The target is nitrile hydratase subunit beta from Hyphomicrobiales.

Target sequence: MNVANLQLEGLLMAVASINQVLVRKGVLSVEEVDIALRKAEACETNEERSDGMSPSSRDAVNFPIRLLELANQCQPEADMPSFSKLARMVGQMKEPYNDQM

Starting nanobody (VHH), numbered sequentially along the chain: EVQLVESGGGVVQPGGSLRLSCAASGFTFSGYVMYWYRQAAGIERELIASILLRDVTNYVDSVKGRFTISRDNSENTMYLQMNSLRAEDTGLYYCAKRPDYELRRRASNIDELYVWGQGTLVTVSS

Co-folded model of the target and the binder:
């Protein structure tokens, strides 16, 4: 059992919930949040920045960003998906592992 | 303007399969989260599947493993492959598109939160 991973889960779900409130209040749109998160993901996967980084390390850096992307795309549904459901959905996005088949 | 047209519904025996289509006009699929809903008689519309940006799919437990959502952006068409159909799957099936947030903020009615198709009827009869 890793306490740091549980704390990270809590932080991610808190950020997702805050984004949901901002969207519901009209401060940001789903599209604006999606663009910002995808831009952050692109910066982390930039080949110049990721030079020498293993695929598993790049996946670890991108996991929280992709989780928040999916949480945002599930808006404005009544309920936020659970962390475990969002994490499974991120697992479907690991294209490098699928391409290596 | 934005229009969604469902097709492929029909009568099928339990255990059978159907493939529904949702043809879109007035917008490009690749930029939007798309949904399949169903409605049994006397019940509110139920979300059953969604396809997110980057084609991540999501299903309710009652259809998971039996239904598959997909889309073909070159045909501007979304599909729902339904296998192992059960009597409980009987209903009117709708595709839906998430509107721009500006339209959502101006809507006075929750039912107007989505752009809907007309529906296609699926009957699973014993």
């Amino acid at each position: 059992m890793n306490v740091a991973n549980l704390q990270l889960e809590g932080l991610l779900m808190a950020v997702a919930s805050i984004n949901q409130v901002l969207v519901r209040k009209g401060v940001l749109s789903v599209e604006e949040v999606d663009i910002a998160l995808r831009k952050a993901e692109a910066c982390e996967t930039n080949e110049e920045r990721s030079d020498g980084m293993s695929p598993s390390s790049r996946d670890a850096v991108n996991f929280p960003i992709r989780l928040l992307e999916l949480a945002n795309q599930c808006q404005p549904e009544a309920d936020m998906p659970s962390f475990s459901k969002l994490a499974r959905m991120v697992g479907q996005m690991k294209e490098p592992y699928n391409d290596q088949m | 303007e934005v229009q969604l047209v469902e097709s492929g519904g029909g009568v099928v025996q339990p255990g059978g399969s159907l493939r529904l289509s949702c043809a879109a006009s007035g917008f490009t699929f690749s930029g939007y989260v798309m949904y399949w809903y169903r409605q049994a008689a006397g019940i509110e519309r139920e979300l059953i599947a969604s396809i997110l940006l980057r084609d991540v799919t999501n299903y309710v437990d009652s259809v998971k493993g039996r239904f598959t959502i997909s889309r073909d952006n070159s045909e501007n068409t979304m599909y729902l492959q339904m296998n192992s159909l059960r009597a409980e799957d009987t209903g009117l099936y709708y595709c839906a598109k998430r509107p721009d947030y500006e339209l959502r903020r101006r809507a006075s009615n929750i039912d107007e939160l989505y752009v809907w198709g007309q529906g296609t009827l699926v009957t699973v009869s014993s």

All structures and binding outcomes here are computed predictions, and none is backed by experiment.

After L53Y+T57Q+N58S+Y59Q, predicted binding deteriorates relative to the starting design, which serves as the parent. All four edits lie in CDR2. In the parent, L53 rests against target Q73 and hydrogen-bonds to it through the backbone, while N58 hydrogen-bonds to target K85. Binder T57 and Y59 only graze target Q92 and K85, respectively. The mutant cannot be placed reliably on the target, so its contacts are unknown. Tyrosine may crowd Q73, or serine may fall short of K85, but the edits cannot be separated.

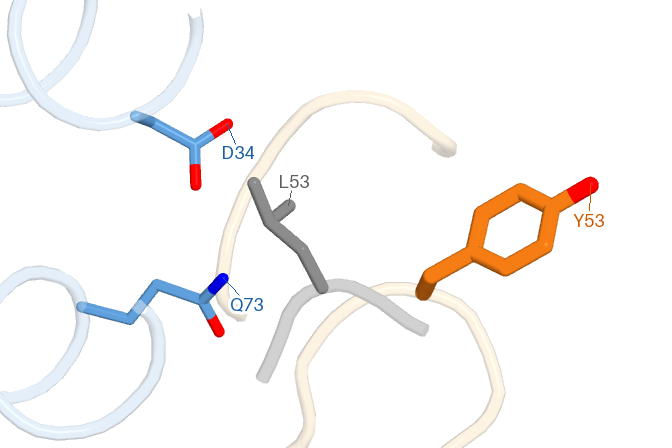
L53Y laid onto the parent's pose beside target D34 and Q73, with the old side chain in gray, the new one in orange and target residues in blue. Only one of the repeated predictions is pictured each time, with dashes for its possible hydrogen bonds; some don't hold up in repeat predictions, and the text doesn't count them.

According to the prediction, the L53T+R54N mutant binds the target worse than the parent. R54, in CDR2, forms salt bridges with target E41 and E69 and lies against M93, although the target's own R38 and R66 are close by. Asparagine has neither the charge nor the reach for those bridges, and threonine at 53 offers target Q73 less surface than leucine. Either loss could explain why no dependable binding mode emerges.

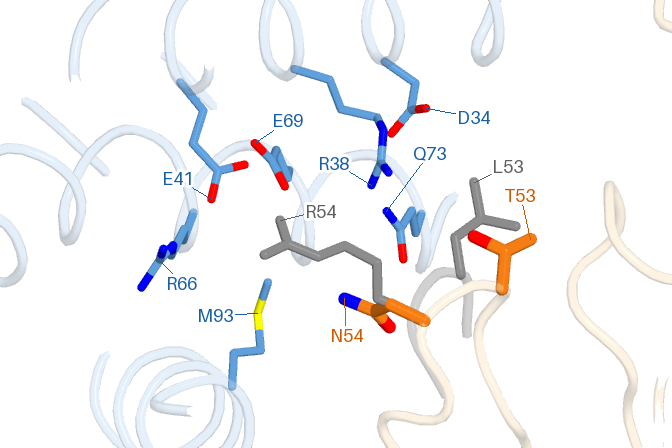
L53T+R54N laid onto the parent's pose, near target E41, E69, Q73 and M93.

If you make L103G+Y114F, predicted binding stays about where it is. Neither CDR3 residue does much at this interface: L103 has no lasting contact, and Y114 just brushes target P76. Their replacements make no stable contact either. Elsewhere, binder L52 gains packing against target L70, binder R98 loses its hydrogen bond to the backbone of target Q73, and binder K64 comes near the like charge of target K85. These small changes may offset one another, and the parent is kept.

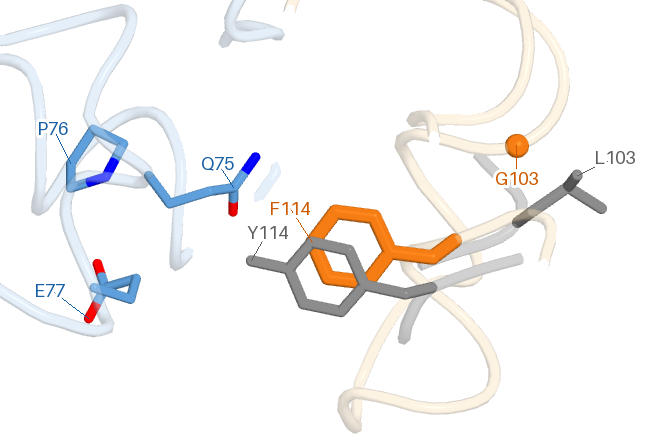
L103G+Y114F, shown with target Q75, P76 and E77.

The Y35T+R54H+N58L+R104Y mutant behaves in the model as a weaker binder, with no well-defined placement. In the parent, Y35 of CDR1 only skims target Q73, Q75 and E77, and R104 of CDR3 has no regular partner, so the CDR2 edits are the likelier causes. Histidine at 54 is shorter than arginine and mostly neutral, a poor match for target E41 and E69. Leucine at 58 has no side-chain group that can hydrogen-bond to target K85.

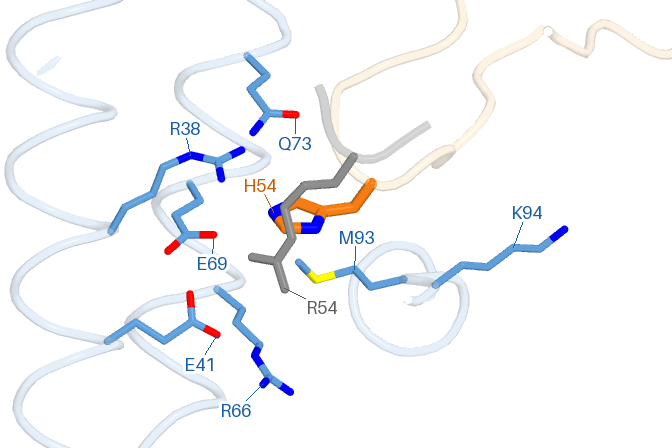
R54H among target R38, E41, R66, E69 and M93.

The R54D+N58S+Y59L+R98D mutant is expected to bind the target worse than the parent. Two of its edits reverse a charge. Aspartate at 54 would face target E41 and E69 with the wrong sign. At 98, in CDR3, it replaces an arginine that donates a hydrogen bond to the backbone of target Q73 and leans on P76. The edits at 58 and 59 also alter the residues next to target K85. The modelled complex is too uncertain to show which change costs most.

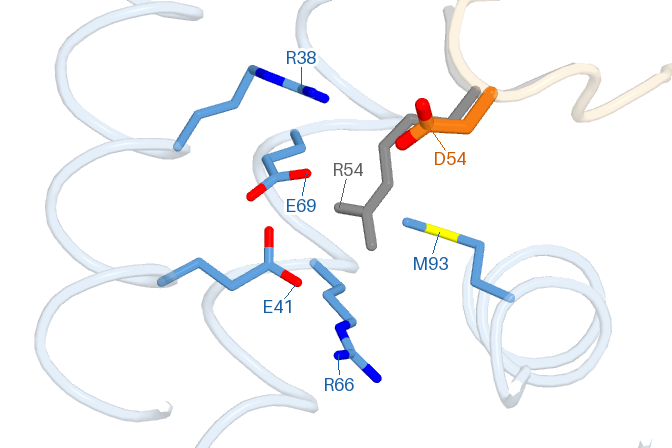
R54D superimposed on the parent's pose, with target R38, E41, R66 and E69.

After L52I+R98K, modelled binding deteriorates, even though both edits are conservative. The parent's L52, in CDR2, sits against target Q73, and isoleucine moves the branch point closer to the backbone. Lysine at 98 keeps the charge but lacks the flat guanidinium group that suits backbone carbonyls and a proline ring. No reliable pose results, which suggests that shape matters around target Q73 and P76, at one of these binder positions or both.

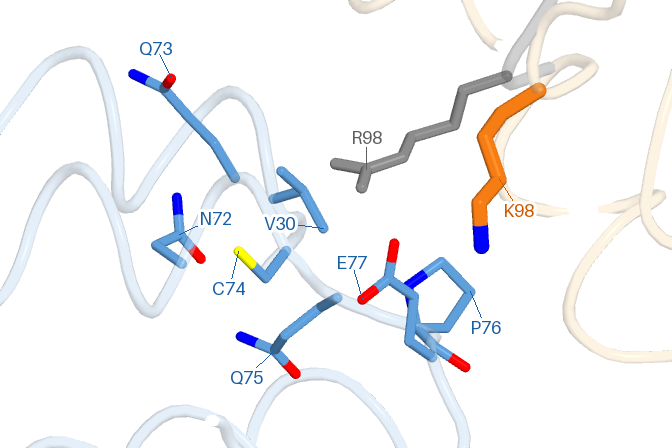
R98K laid onto the parent's pose, beside target V30 and the stretch from N72 to E77.

The prediction has V56I+R98H binding less well than the parent. V56, in CDR2, nestles among target L70, M89, Q92 and M93, a largely hydrophobic patch where an extra carbon may not fit. Histidine at 98 may be too short to replace the arginine's bond to the backbone of target Q73. The mutant has no trustworthy placement, so both explanations remain open.

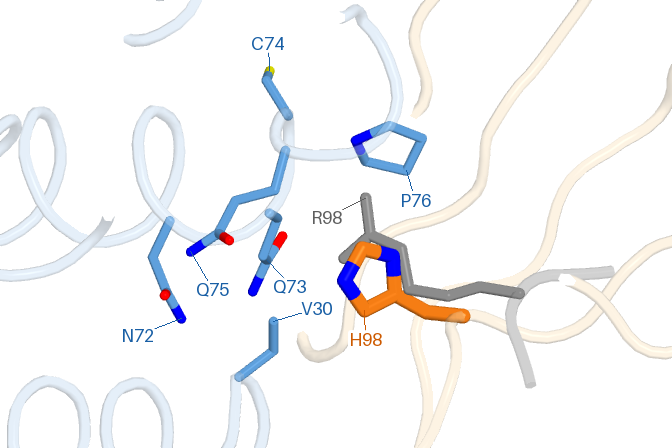
R98H with target V30, Q73, Q75 and P76.

If you make Y35F+L52I+R54G+R98K, computed binding goes down and the pose becomes uncertain. This mutant repeats L52I+R98K, which is already unfavorable without the other edits. It also removes the hydroxyl of binder Y35 and the whole side chain of R54, leaving nothing at that position to pair with target E41 and E69. The result says little about Y35F or R54G individually.

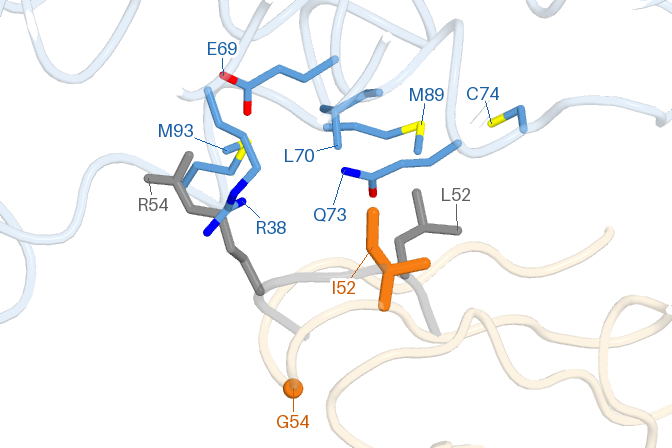
L52I+R54G superimposed on the parent's pose, near target E69, L70, Q73 and M93.

The N58D+L113R mutant behaves as an improved binder in the prediction and becomes the parent. At 58, a neutral hydrogen bond to target K85 becomes a salt bridge, and the aspartate also touches target M89. Aspartate is nearly the same size as asparagine, so it adds a complementary charge without needing more room. Position 113, in CDR3, has no persistent contact as either leucine or arginine in these models. The contacts therefore point to N58D, although neither edit is tested alone.

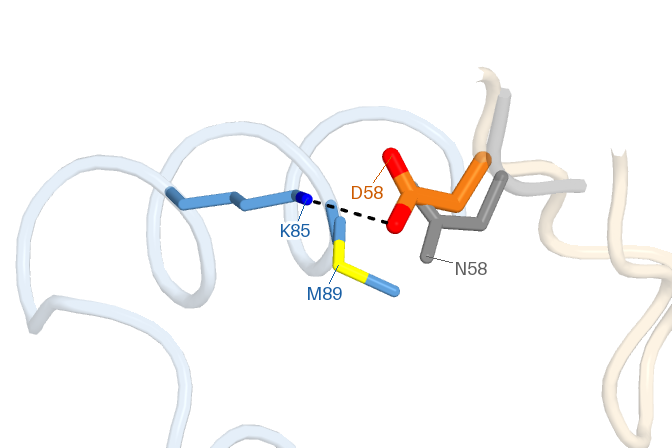
N58D beside target K85 and M89.

The G31D+P99A+Y101K+R104I mutant is predicted to bind the target far better than the parent. In CDR3, Y101 lies against target S29 and V30, whereas the new lysine runs along target G26, L28, S29 and E32 and forms a salt bridge with E32. Its long aliphatic stem and charged tip seem well suited to a loop with an acid just beyond it. I104 packs against target G26, where R104 has no stable contact. D31, in CDR1, only grazes target E31. A99, like the proline before it, has no steady partner, though it may let CDR3 bend differently.

Other binder residues gain too: Y32 meets target E31, framework L47 meets target Q75, and R98 hydrogen-bonds to the backbone of target V23. In this complex, binder R113 forms a salt bridge with target E77, and binder Y114 hydrogen-bonds to target Q75 and E77. The improvement belongs to the four edits as a group, and all are carried forward with N58D+L113R as the new parent.

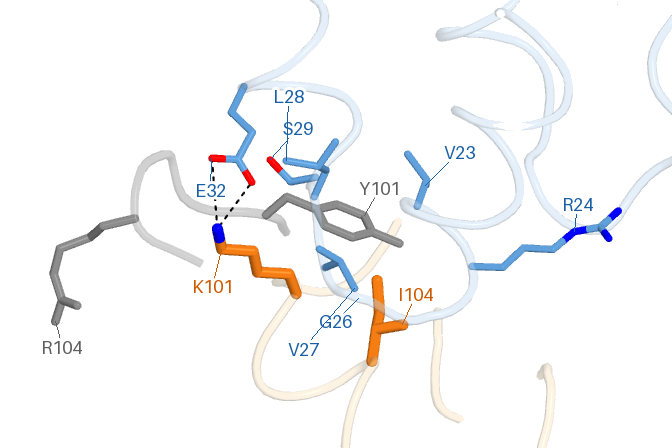
Y101K+R104I with the old binder laid onto the new pose, beside target G26, L28, S29 and E32.

After R113L+Y114F, predicted binding deteriorates. Leucine gives up the salt bridge to target E77, and phenylalanine loses the tyrosine's hydrogen bonds to target Q75 and E77. What remains is F114 against target P76, with L113 hardly reaching it. Binder R98 also loses its bond to target V23, and I104 leaves target G26. Y114F is tolerated alongside L103G in the starting design, but there the tyrosine has no hydrogen bonds to the target to lose.

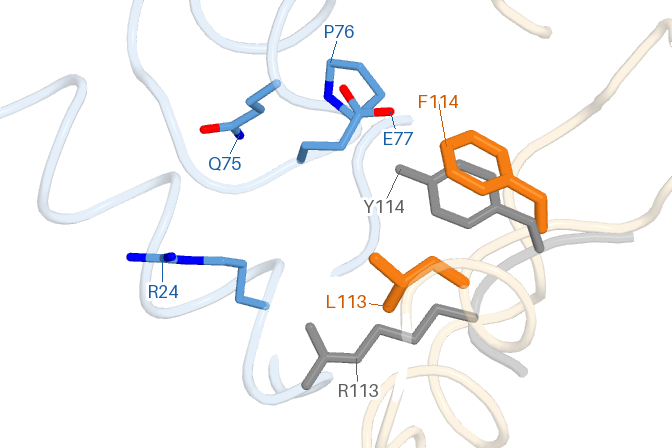
R113L+Y114F near target Q75, P76 and E77.

According to the prediction, the R113K+Y114H mutant binds far worse than the parent. K113 hydrogen-bonds to the backbone of target P76 instead of pairing with E77, while H114 keeps a bond to target E77 but loses Q75. The binder shifts, and its framework Y37 switches from target Q75 to E77. Binder Y32 and Y35 come away from target E31 and Q75. New bonds from T57 and R98 to target Q92 and Q73 apparently do not compensate, so keeping charge and polarity here seems insufficient without the matching geometry.

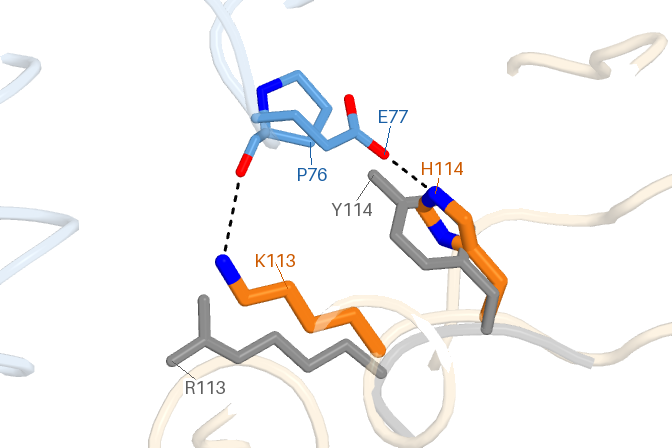
R113K+Y114H at target P76 and E77, with the old binder laid onto the new pose.

If you make K101R+R113L, binding is predicted to go down. Arginine at 101 preserves the salt bridge with target E32 and still lies against G26 and S29, but loses the packing with L28 and E32. Leucine at 113 trades the bridge to target E77 for contact with P76. Binder Y35, Y37 and L47 all let go of target Q75, although L52 picks up target L70 and M89. Since the charge pair at 101 survives, R113L is a plausible main cause, but a poorer fit of arginine may contribute.

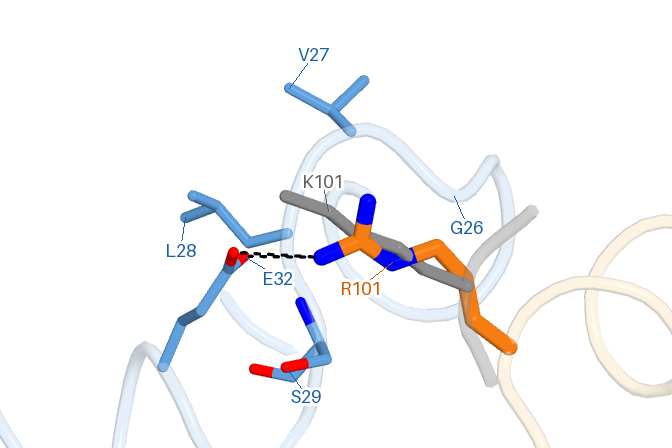
K101R alongside target G26, L28, S29 and E32.

The Y35D+V56Q+I104Q+R113Y mutant behaves in the model as a severely compromised binder, without a credible pose. Each edit replaces a residue in contact with the target. Y35 packs against target Q75, V56 against the patch around target L70, M89 and M93, and I104 against target G26, and all three become more polar. Tyrosine at 113 cannot form the salt bridge to target E77. Disturbing so much of the interface at once probably accounts for the size of the loss.

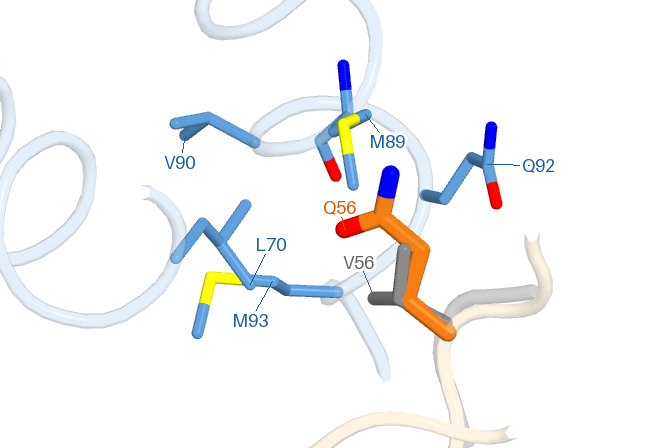
V56Q laid onto the parent's pose, among target L70, M89, Q92 and M93.

The F29V+K101Y+I104R+R113L mutant is expected to bind worse than the parent. Binder position 29, in CDR1, has no sustained contact before or after, and the other edits restore starting residues. Y101 hydrogen-bonds to the backbone of target G26 and touches S29, but the bridge to E32 is gone, as is the bridge from position 113 to target E77. R104 finds a new salt bridge with target E31. That seems too little to offset the losses, which include binder Y32 on target E31 and binder Y35 and Y37 on target Q75.

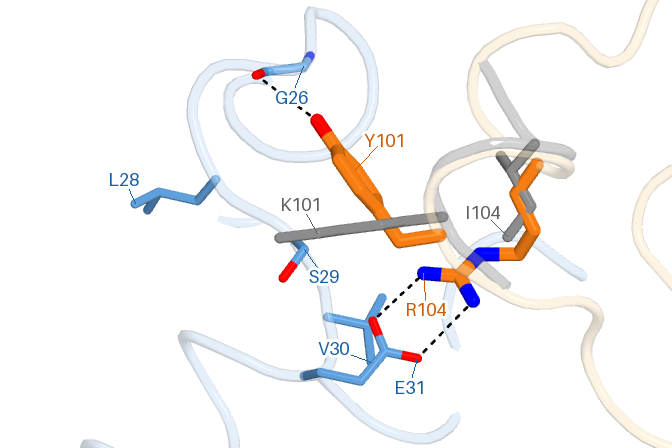
K101Y+I104R near target G26, S29 and E31, with the old binder superimposed on the new pose.

After D58N+A99P+K101Y+R113L, computed binding deteriorates sharply. These reversions remove the charges that pair D58, K101 and R113 with target K85, E32 and E77, respectively, and return a rigid proline to CDR3. The model finds no convincing arrangement for the complex. A reasonable inference is that these separate salt bridges help fix the binder's orientation, though the proline's share cannot be isolated.

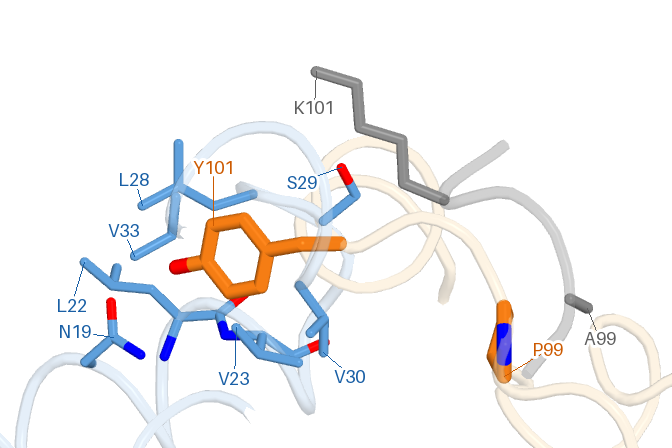
A99P+K101Y laid onto the parent's pose, near target V23, L28, S29 and V30.

The prediction puts Y32N+V33Y+L53N+R105N far below the parent in binding, despite several new hydrogen bonds. Where V33 of CDR1 simply rests on target Q73, tyrosine bonds to both D34 and Q73. N53 keeps the leucine's contacts with target Q73 and exchanges packing against D34 for bonds to R38 and E69. However, N32 loses target E31, and N105, in CDR3, loses the arginine's bond to the backbone of target G26. The binder changes position, with Y37 and L47 leaving target Q75 and R98 leaving target V23. The local gains appear to be outweighed by a poorer overall fit.

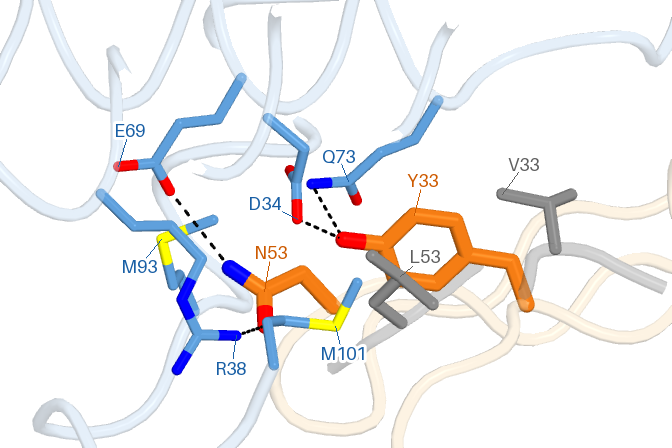
V33Y+L53N with target D34, R38, E69 and Q73.

If you make D58N+K101Y+I104R+R113L, predicted binding drops steeply. N58 holds target K85 by a hydrogen bond in place of the salt bridge, and the bridges to target E32 and E77 disappear. Y101 again bonds to the backbone of target G26, and R104 again pairs with target E31. The same three CDR3 reversions cost less when accompanied by F29V instead of D58N. This supports a role for the negative charge at 58, provided F29V is itself about neutral.

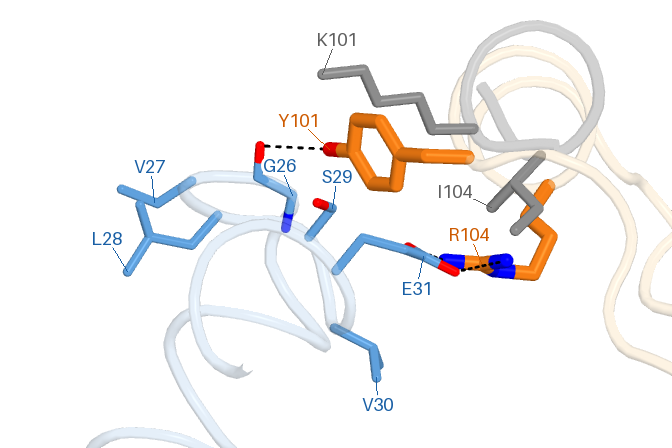
K101Y+I104R beside the target stretch from G26 to E31, with the old binder laid onto the new pose.

The K101Y+I104R+R113L+Y114F mutant behaves as a much weaker binder in the prediction. The pose moves, Y101 and F114 are left without stable contacts, and R104 and L113 merely skim target P76. Binder Y32 loses target E31, and Y35 and Y37 lose target Q75, while CDR2 gains contacts with target M89 and Q92. With the other three positions reverted, the hydroxyl of Y114 may be one of the remaining ties that keep CDR3 in place.

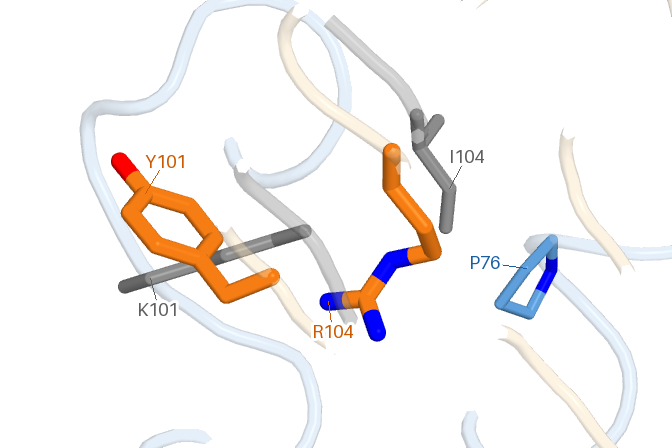
K101Y+I104R and target P76, with the old binder superimposed on the new pose.

The best design overall is the starting nanobody with G31D+N58D+P99A+Y101K+R104I+L113R. It is predicted to bind far better than the start, and its modelled interface is moderately confident.

Final sequence: EVQLVESGGGVVQPGGSLRLSCAASGFTFSDYVMYWYRQAAGIERELIASILLRDVTDYVDSVKGRFTISRDNSENTMYLQMNSLRAEDTGLYYCAKRADKELIRRASNIDERYVWGQGTLVTVSS

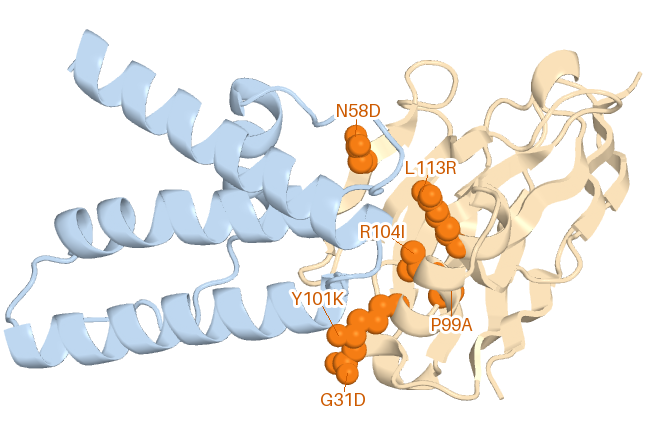
The whole final complex, with the target in pale blue, the binder in pale orange and the side chains that differ from the start as orange spheres.

For this target, the predictions favor complementary charges spread around a close-packed center. In CDR2, that means arginine at 54 for target E41 and E69, aspartate at 58 for target K85, and a small hydrophobic residue such as valine at 56 for target L70, M89 and M93. Binder V33, L52 and L53 supply aliphatic packing around target Q73. In CDR3, the favored design has lysine at 101 for target E32, with I104 and R105 against target G26. It holds the target's Q75 to E77 loop with arginines at 98 and 113 and tyrosines at 35, 37 and 114, supported by L47 and I110.

The predictions disfavor removing or reversing these charges, making the packing residues polar, and adding hydrogen bonds in one place while contacts with target Q75 and G26 are lost. Even similar side chains deserve caution at binder positions 52, 56, 98, 101, 113 and 114. Every mutant combines several edits, so these preferences are firmer as a set than at any single position.